# A nanobody against a glutaredoxin family protein: design review

The nanobody covers a strand edge and the neighbouring helix and loops of its target, a glutaredoxin family protein from Gammaproteobacteria. This surface offers backbone hydrogen bonds and hydrophobic side chains, with charged residues among them. All structures and binding outcomes here come from computation, and none is a measurement.

Target sequence: MNSPPSLCHVLVYVRKHCHLCEDMIADLRSWGGEFPFSLEICDVDATTETQRLYGEKVPVLLVDDEEICHYYLDPSALSAALARGVRGIS

Starting nanobody: QVQLVESGGGVVQPGRSLRLSCAASGFTLSFNAMGWYRQAPGKQRELVASIISIDGSTNYADSVKGRFTISRDNSKNTMYLQMNSLKPEDTAVYYCAREKIIVTGGEPVFGYWGQGTQVTVSS

Backbone model:
């Protein structure tokens, strides 16, 4: 793959009945930053692989397949990752 | 794999009711905004009803308000459209869809779609 599309893909792994997950989702939906992104909310328990990779660290935030933060949203890390995606720098 | 399977369509007389179902697999329905869309022959696909993930708020096209009800059963990972007082103008292929979330306040974009179920209202 040469470069990502101009719209970054943000993915958050979550679990049902998870207050930290609800908090991160709310923060992401209300994000007021410069760059738009698509948001996908995935159930960490949907497969044994995602449970193994992320099950003890939900919510886990990824931008274009790169893990950016977990437990709590890191606004600086998200902003930096979105800026890299817009320029096509991974 | 994300999959949406619609069922419950058919041929009915005006004034009758149908209930459509959308079984979701490969994702958790309640974490996502979901919608029912329809497309009549020669027309553009249009939103009929939607339900958002957080508080379950619903939205309806003006042409169906008061007649159609969207709902979901999270334990079955299934969404429903109850269609009462059907009219010939409701004739269409009905699609279940998962809306893609775009953060910036931009317009919704469609993400994943079922194959559709035909609803025909005629005497």
């Amino acid at each position: 793959m040469n470069s990502p599309p101009s719209l970054c893909h943000v993915l958050v792994y979550v679990r049902k009945h998870c207050h930290l997950c609800e908090d991160m989702i709310a923060d992401l939906r209300s994000w007021g930053g410069e760059f738009p992104f698509s948001l996908e909310i995935c159930d960490v328990d949907a497969t044994t692989e995602t449970q193994r990779l992320y099950g003890e660290k939900v919510p886990v935030l990824l931008v274009d397949d790169e893990e950016i933060c977990h437990y709590y949203l890191d606004p600086s890390a998200l902003s930096a990752a979105l800026a890299r995606g817009v320029r096509g720098i991974s | 794999q994300v999959q949406l399977v619609e069922s419950g369509g058919g041929v009915v007389q005006p004034g009758r009711s149908l209930r459509l179902s959308c079984a979701a697999s490969g994702f958790t329905l309640s974490f996502n905004a979901m919608g029912w869309y329809r497309q009549a022959p020669g027309k553009q696909r249009e939103l009929v009803a939607s339900i958002i993930s957080i508080d379950g708020s619903t939205n309806y096209a003006d042409s169906v308000k008061g007649r159609f009800t969207i709902s979901r059963d999270n334990s079955k990972n299934t969404m429903y459209l109850q269609m009462n007082s059907l009219k010939p103008e409701d004739t269409a292929v009905y699609y279940c869809a998962r809306e893609k979330i775009i953060v910036t306040g931009g317009e919704p974009v469609f993400g994943y779609w079922g194959q559709g179920t035909q609803v025909t209202v005629s005497s």

Numbering runs sequentially along each chain, without an antibody scheme. At the start, the binder's CDR3 loop lies along target residues Pro36 to Glu40, CDR1 meets target Val14 and Ile41, and CDR2 reaches target Arg29. Each trial makes its swaps in the reference, the best binder so far, and is judged against it.

## Trial 1: p.Ser53Trp and p.Ile101Leu

Binder Ser53 in CDR2 hydrogen-bonds to target Arg29, while Ile101 in CDR3 rests against target Leu39 and pairs with its backbone. Predicted call: the swaps greatly reduce binding. No reliable pose emerges to separate their effects, and the reference stands.

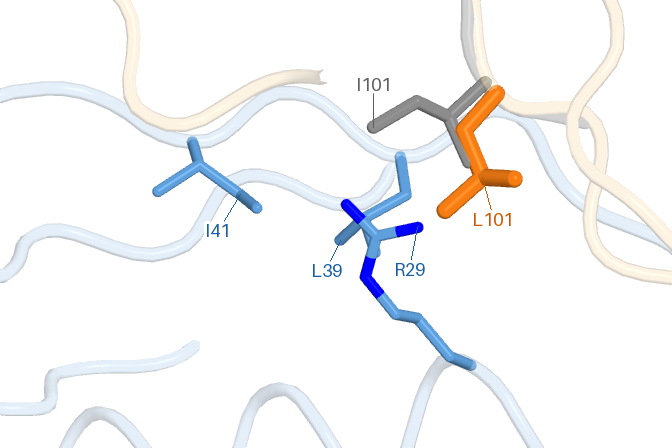
The p.Ile101Leu swap, with the old side chain gray, the new one orange, and target Arg29, Leu39 and Ile41 blue. Dashes in these pictures mark polar contacts in a single prediction; some don't hold up in repeat predictions, and the text doesn't count them.

## Trial 2: p.Ile102Gln

Binder Ile102 in CDR3 lies against target Ser38. Were the binder to take on glutamine here, the predicted result would be a large loss of binding. The variant cannot be placed with confidence and is dropped. Isoleucine's branching near the backbone may help keep this stretch extended.

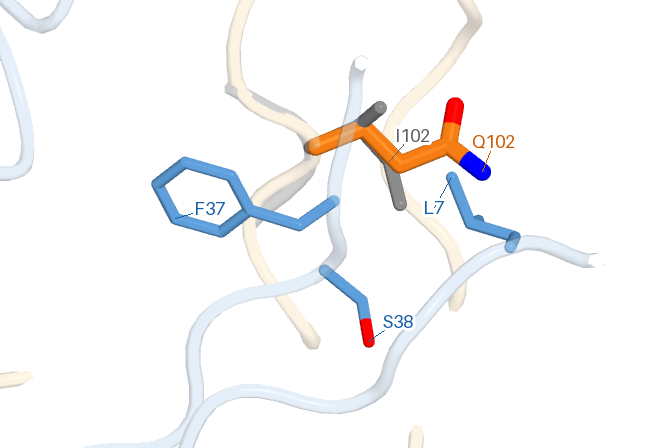
The p.Ile102Gln swap beside target Leu7, Phe37 and Ser38.

## Trial 3: p.Ser53Asp

This swap puts a negative charge where binder Ser53 hydrogen-bonds to target Arg29. The variant shows reduced predicted binding to the target and is set aside. Aspartate could in principle pair with arginine, but without a dependable pose the result goes unexplained.

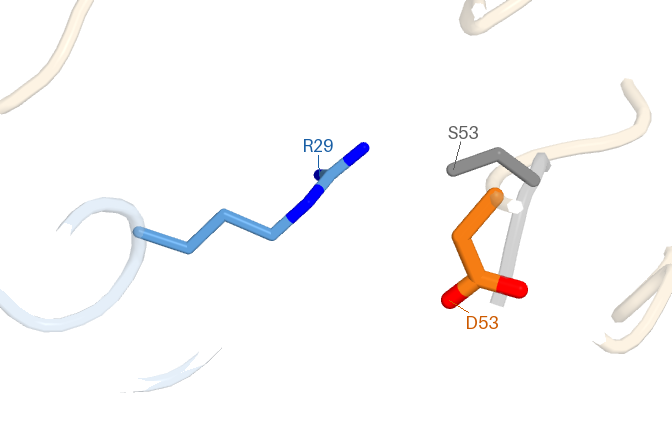
The p.Ser53Asp swap beside target Arg29.

## Trial 4: p.Asn32Val and p.Val103Trp

Binder Asn32 in CDR1 has no steady partner. Val103 in CDR3 nestles among target Arg29, Trp31, Phe37 and Leu39, pairing with the Phe37 backbone. The variant shows far poorer computed binding and is dropped. Its pose is uncertain. Tryptophan may overfill valine's niche, though neither swap is tested alone.

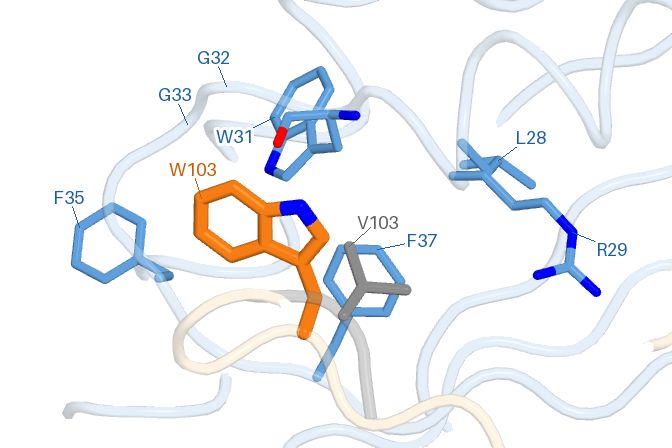
The p.Val103Trp swap amid target residues including Arg29, Trp31 and Phe37.

## Trial 5: p.Ser53Ala and p.Ile101Leu

Alanine removes the binder hydroxyl that bonds to target Arg29, and leucine moves a branch in the side chain touching target Leu39. The predicted effect is strongly unfavorable for binding. With no trustworthy pose, the cause is unresolved, and the starting design remains the reference.

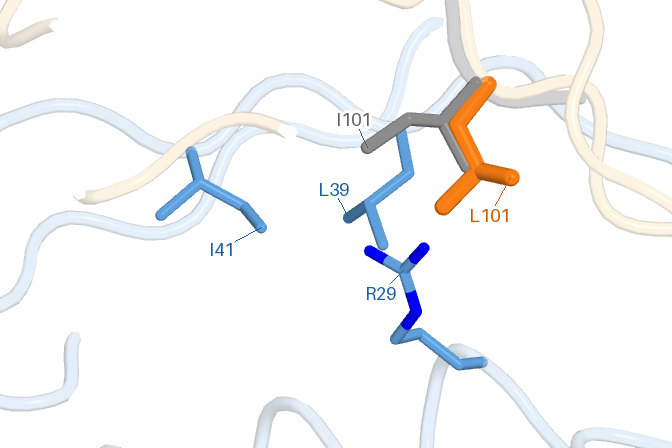
The p.Ile101Leu swap near target Arg29, Leu39 and Ile41.

## Trial 6: p.Phe31Trp and p.Asn32Met

In CDR1, binder Phe31 covers target Val14 and Ile41, while its neighbour Asn32 makes no lasting contact. Against the target, this form is predicted to perform better than the reference, and both swaps carry forward.

Binder Trp31 keeps those partners and extends to target Lys16 and Asp43, while Met32 only brushes target Arg29, Glu40 and Ile41. The broader ring plausibly helps, but the gain belongs to the pair. Binder Ser53 loses its hydrogen bond, which suggests that bond is dispensable here.

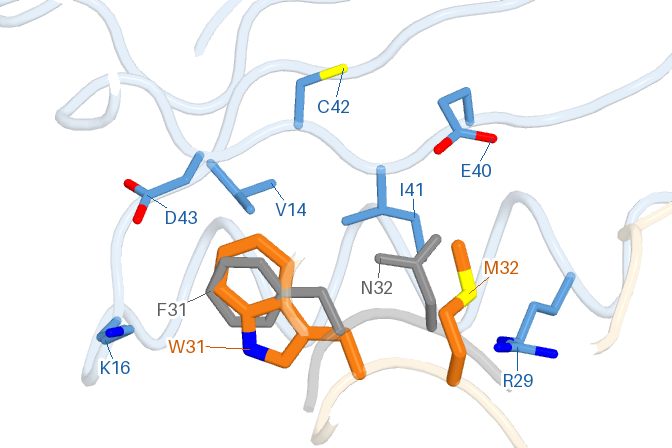
The p.Phe31Trp and p.Asn32Met swaps with target Val14, Lys16, Arg29, Glu40, Ile41 and Asp43.

## Trial 7: p.Ile101Val and p.Ile102Leu

In this reference, binder Ile101 touches target Arg29 as well as Leu39, and binder Ile102 meets target Ser38. Predicted call: the pair sharply reduces binding, so it is dropped.

The shorter valine holds target Leu39 but misses Arg29, and the leucine merely grazes target Leu7, Phe37 and Ser38. Binder Arg98 loses its salt bridge to target Glu40, and binder Val103 leaves target Trp31. CDR3 seems less well seated, which new contacts from binder Trp31 and Ile54 to target Ile25 apparently cannot offset.

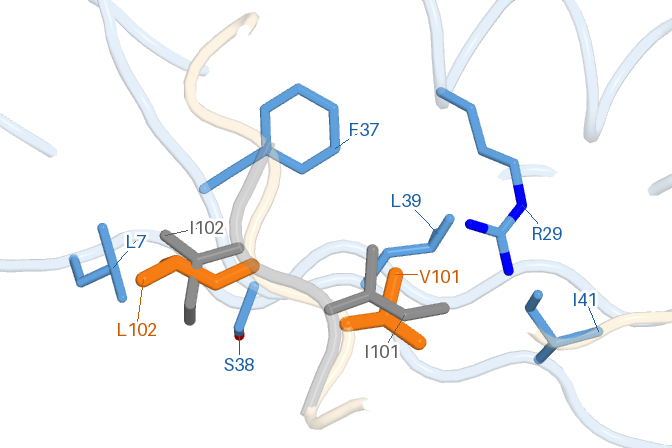
The p.Ile101Val and p.Ile102Leu swaps with target Leu7, Arg29, Phe37, Ser38 and Leu39.

## Trial 8: p.Ile101Leu

Binder Ile101, lying against target Arg29 and Leu39, now changes alone. Were the binder to take on leucine, the expected result would be a large loss of binding, so isoleucine stays.

Leucine preserves the backbone pairing but trades target Arg29 for Ile41. Binder Arg98 and Val103 again part from target Glu40 and Trp31, respectively. Since the two side chains are isomers, shape is the likely cause.

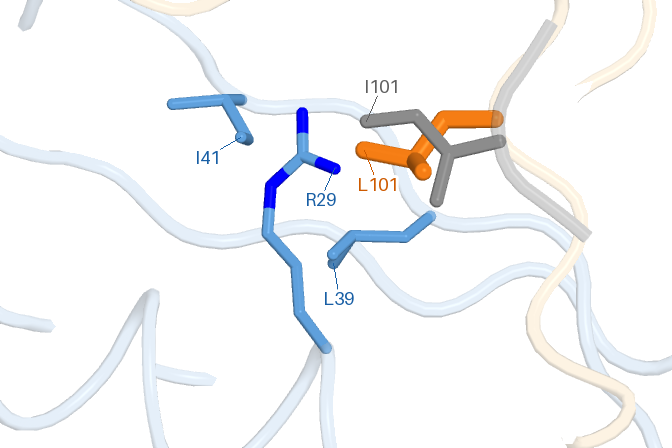
The p.Ile101Leu swap with target Arg29, Leu39 and Ile41.

## Trial 9: p.Ile54Gly

Binder Ile54 in CDR2 has no consistent contact with the target. The glycine variant shows improved predicted binding and becomes the reference. Glycine has no steady partner either, so contacts do not explain the gain. Extra backbone freedom may let the loop settle more comfortably.

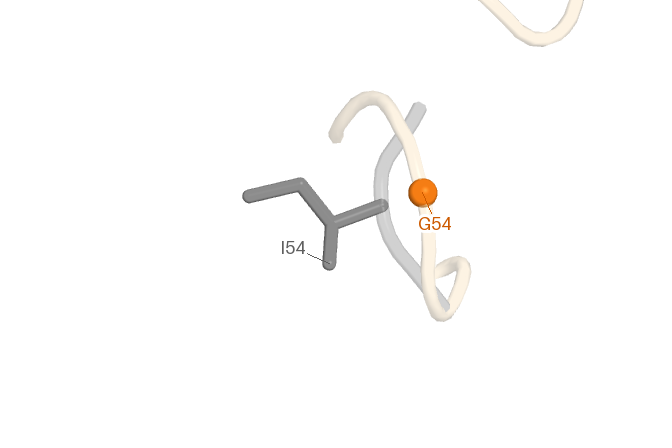
The p.Ile54Gly swap, with no target residue close enough to draw.

## Trial 10: p.Ile102Arg and p.Val109Trp

Binder Ile102 now leans on target Leu7 and Ser38, while Val109, also in CDR3, has no steady partner. The variant shows much poorer modelled binding and is discarded.

The pose shifts, arginine only skims target Leu7 and Phe37, and tryptophan finds no lasting contact. A long, charged side chain may suit this largely nonpolar spot poorly, although either swap could be responsible.

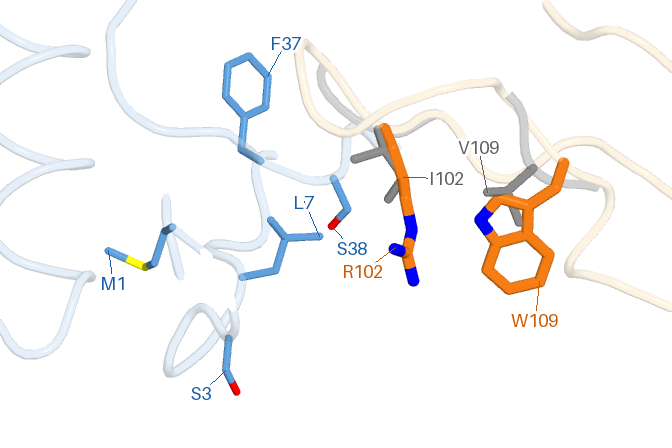
The p.Ile102Arg and p.Val109Trp swaps with target Met1, Ser3, Leu7, Phe37 and Ser38.

## Trial 11: p.Glu99Asp

Binder Glu99 in CDR3 forms a salt bridge with target Arg29 in this reference. Aspartate offers the same charge on a shorter side chain. The computed effect is strongly unfavorable for binding, and glutamate stays. No reliable pose results, but the acid probably needs glutamate's reach to meet the arginine.

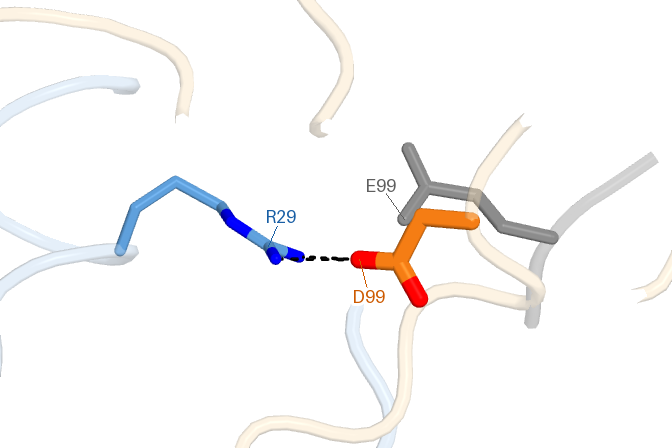
The p.Glu99Asp swap beside target Arg29.

## Trial 12: p.Ile101Leu

Binder Ile101 still contacts target Arg29 and Leu39, now with Gly54 in CDR2. Against the target, the leucine form is predicted to perform far worse than the reference and is dropped.

Leucine again exchanges target Arg29 for Ile41, and the same links to target Glu40 and Trp31 disappear. Binder Ser53 regains its bond to target Arg29, and binder Val103 its contact with target Leu39. Neither rescues the variant, which strengthens the case for isoleucine's shape.

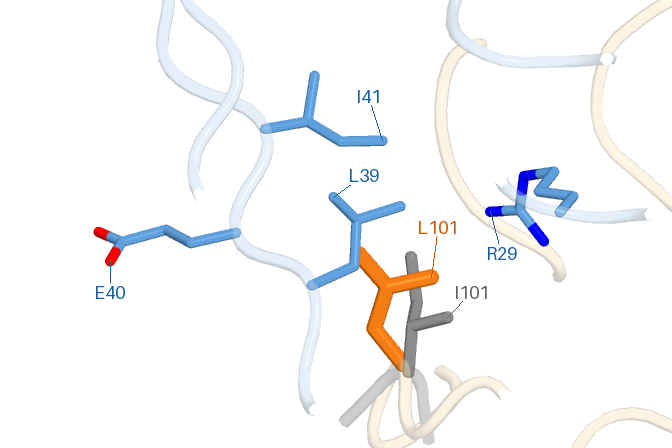
The p.Ile101Leu swap with target Arg29, Leu39, Glu40 and Ile41.

## Trial 13: p.Phe27Trp and p.Ser53Met

Binder Phe27 in CDR1 grazes target Glu40, and binder Ser53 grazes target Arg29. Predicted call: the swaps greatly reduce binding, and the reference holds.

In a shifted pose, binder Trp27 occupies target Val14, Lys16 and Asp43, while the methionine has no steady contact. Binder Trp31 gives up target Val14 and Lys16, and its backbone hydrogen bond to target Arg29 gives way to packing. Despite some added contacts elsewhere, the tryptophans appear to compete for one patch, though methionine's share is unknown.

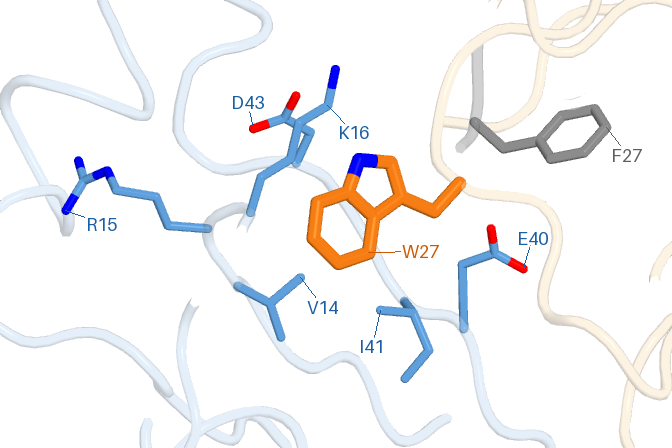
The p.Phe27Trp swap near target Val14, Lys16, Glu40 and Asp43.

## Trial 14: p.Met32Tyr and p.Val109Thr

Binder Met32 lightly touches target Arg29 and Ile41, and binder Val109 has no regular partner. Were the binder to take on both swaps, the predicted result would be an improvement in binding. Both carry forward.

Tyrosine lies against target Ile41 and hydrogen-bonds to its backbone and to target Glu40. Binder Thr28 also gains contact with target Lys16, while binder Thr109 makes no steady contact. A ring with a polar tip seems suited to this mixed surface, although its contribution is not isolated.

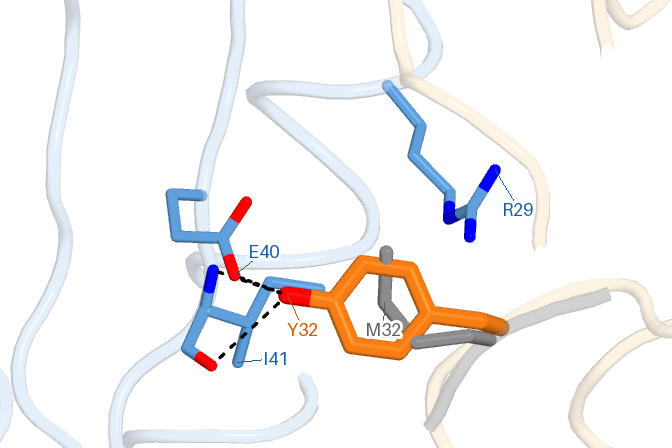
The p.Met32Tyr swap with target Arg29, Glu40 and Ile41.

## Trial 15: p.Trp31Tyr and p.Ser53Tyr

Binder Trp31 spans target Val14, Lys16, Ile41 and Asp43, while binder Ser53 just reaches target Arg29. The variant shows reduced modelled binding to the target and is set aside.

Binder Tyr31 covers target Ile25 and Ile41 instead, and binder Tyr53 leans on target Arg29. Binder Thr28 leaves target Lys16, and binder Tyr32 loses its bond to target Glu40. Uncovering the tryptophan's patch may be the cost, but either swap could contribute.

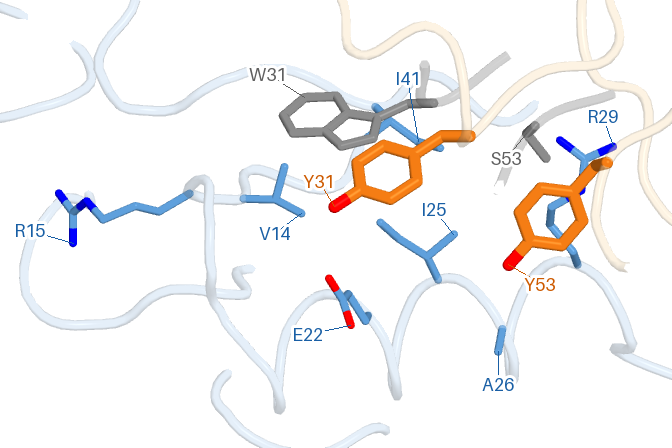
The p.Trp31Tyr and p.Ser53Tyr swaps near target Val14, Ile25, Arg29 and Ile41.

## Trial 16: p.Tyr32Arg and p.Ser53Thr

Binder Tyr32 engages target Glu40 and Ile41, and binder Ser53 brushes target Arg29. The variant shows far poorer predicted binding and is dropped.

The new arginine forms a salt bridge with target Glu40 but lacks tyrosine's hold on Ile41. Threonine makes the same faint contact as serine, and binder Thr28 leaves target Lys16. Charge pairing seems a poor substitute for the ring's fit, though the CDR2 swap may also matter.

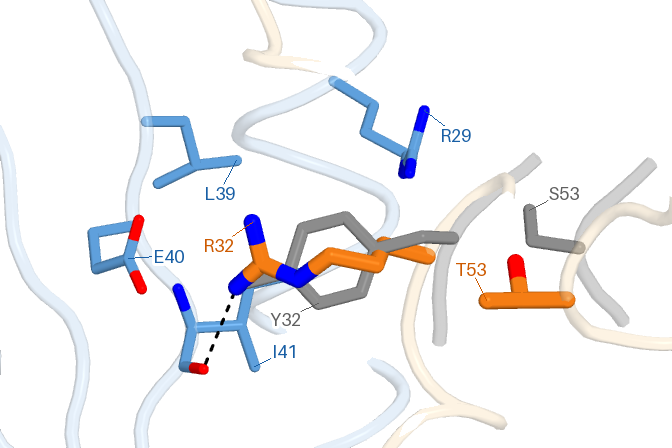
The p.Tyr32Arg and p.Ser53Thr swaps with target Arg29, Leu39, Glu40 and Ile41.

## Trial 17: p.Thr28Ser and p.Ile101Val

Both swaps trim a carbon, from binder Thr28 in CDR1 against target Lys16 and from binder Ile101 against target Arg29 and Leu39. The predicted effect is unfavorable for binding, and neither is kept.

Serine scarcely reaches target Lys16, and valine again misses target Arg29. Binder Trp31 trades target Lys16 for Cys42, and binder Tyr32 loses its bond to target Glu40. Looser packing at either site could explain the decline.

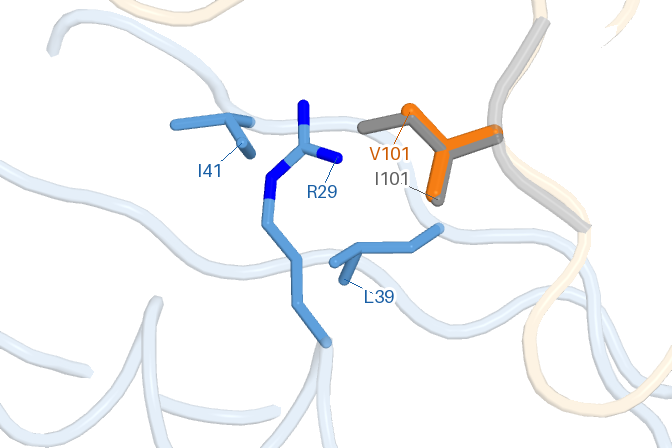
The p.Ile101Val swap with target Arg29, Leu39 and Ile41.

## Trial 18: p.Trp31Phe and p.Ile101Arg

Binder Trp31 covers target Val14, Lys16, Ile41 and Asp43, and binder Ile101 adjoins target Arg29 and Leu39. Against the target, this form is predicted to perform far worse than the reference, which stays. No credible pose emerges. A smaller ring, a positive charge beside target Arg29, or both may be responsible.

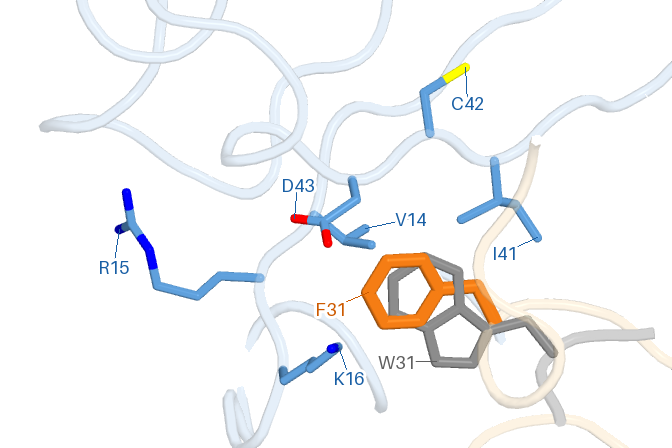
The p.Trp31Phe swap near target Val14, Lys16, Ile41 and Asp43.

## Final design: p.Phe31Trp, p.Asn32Tyr, p.Ile54Gly and p.Val109Thr

The best design overall is the reference from trial 14. It is predicted to bind far better than the start, and its interface is modelled with confidence.

Final nanobody: QVQLVESGGGVVQPGRSLRLSCAASGFTLSWYAMGWYRQAPGKQRELVASIISGDGSTNYADSVKGRFTISRDNSKNTMYLQMNSLKPEDTAVYYCAREKIIVTGGEPTFGYWGQGTQVTVSS

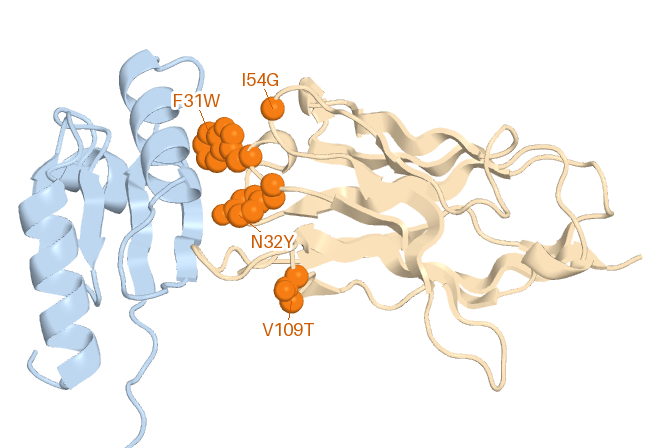
The final complex, with the target pale blue, the binder pale orange, and side chains that differ from the start as orange spheres.

## What this target wants from a binder

The predictions favor a CDR3 that pairs with the backbone of target Phe37 and Leu39 and carries beta-branched, hydrophobic side chains: Ile101, Ile102 and Val103. Even leucine at binder position 101 is costly, as is glutamine at 102. The case against bulk at 103 rests on a paired swap. Binder Arg98 and Glu99 supply opposite charges for target Glu40 and Arg29, and the binder's glutamate appears to need its full length.

In CDR1, the predictions favor a broad Trp31 over target Val14, Lys16, Ile41 and Asp43, a hydrogen-bonding Tyr32 at target Glu40 and Ile41, and Thr28 beside target Lys16, all on evidence from paired swaps. In CDR2 they favor Gly54 and leaving Ser53 alone, although only aspartate is tested singly at position 53.

They argue against reshaping the CDR3 stretch, crowding CDR1 with another tryptophan, and trading close packing for charge. A new contact is best judged alongside whatever the rest of the modelled interface loses.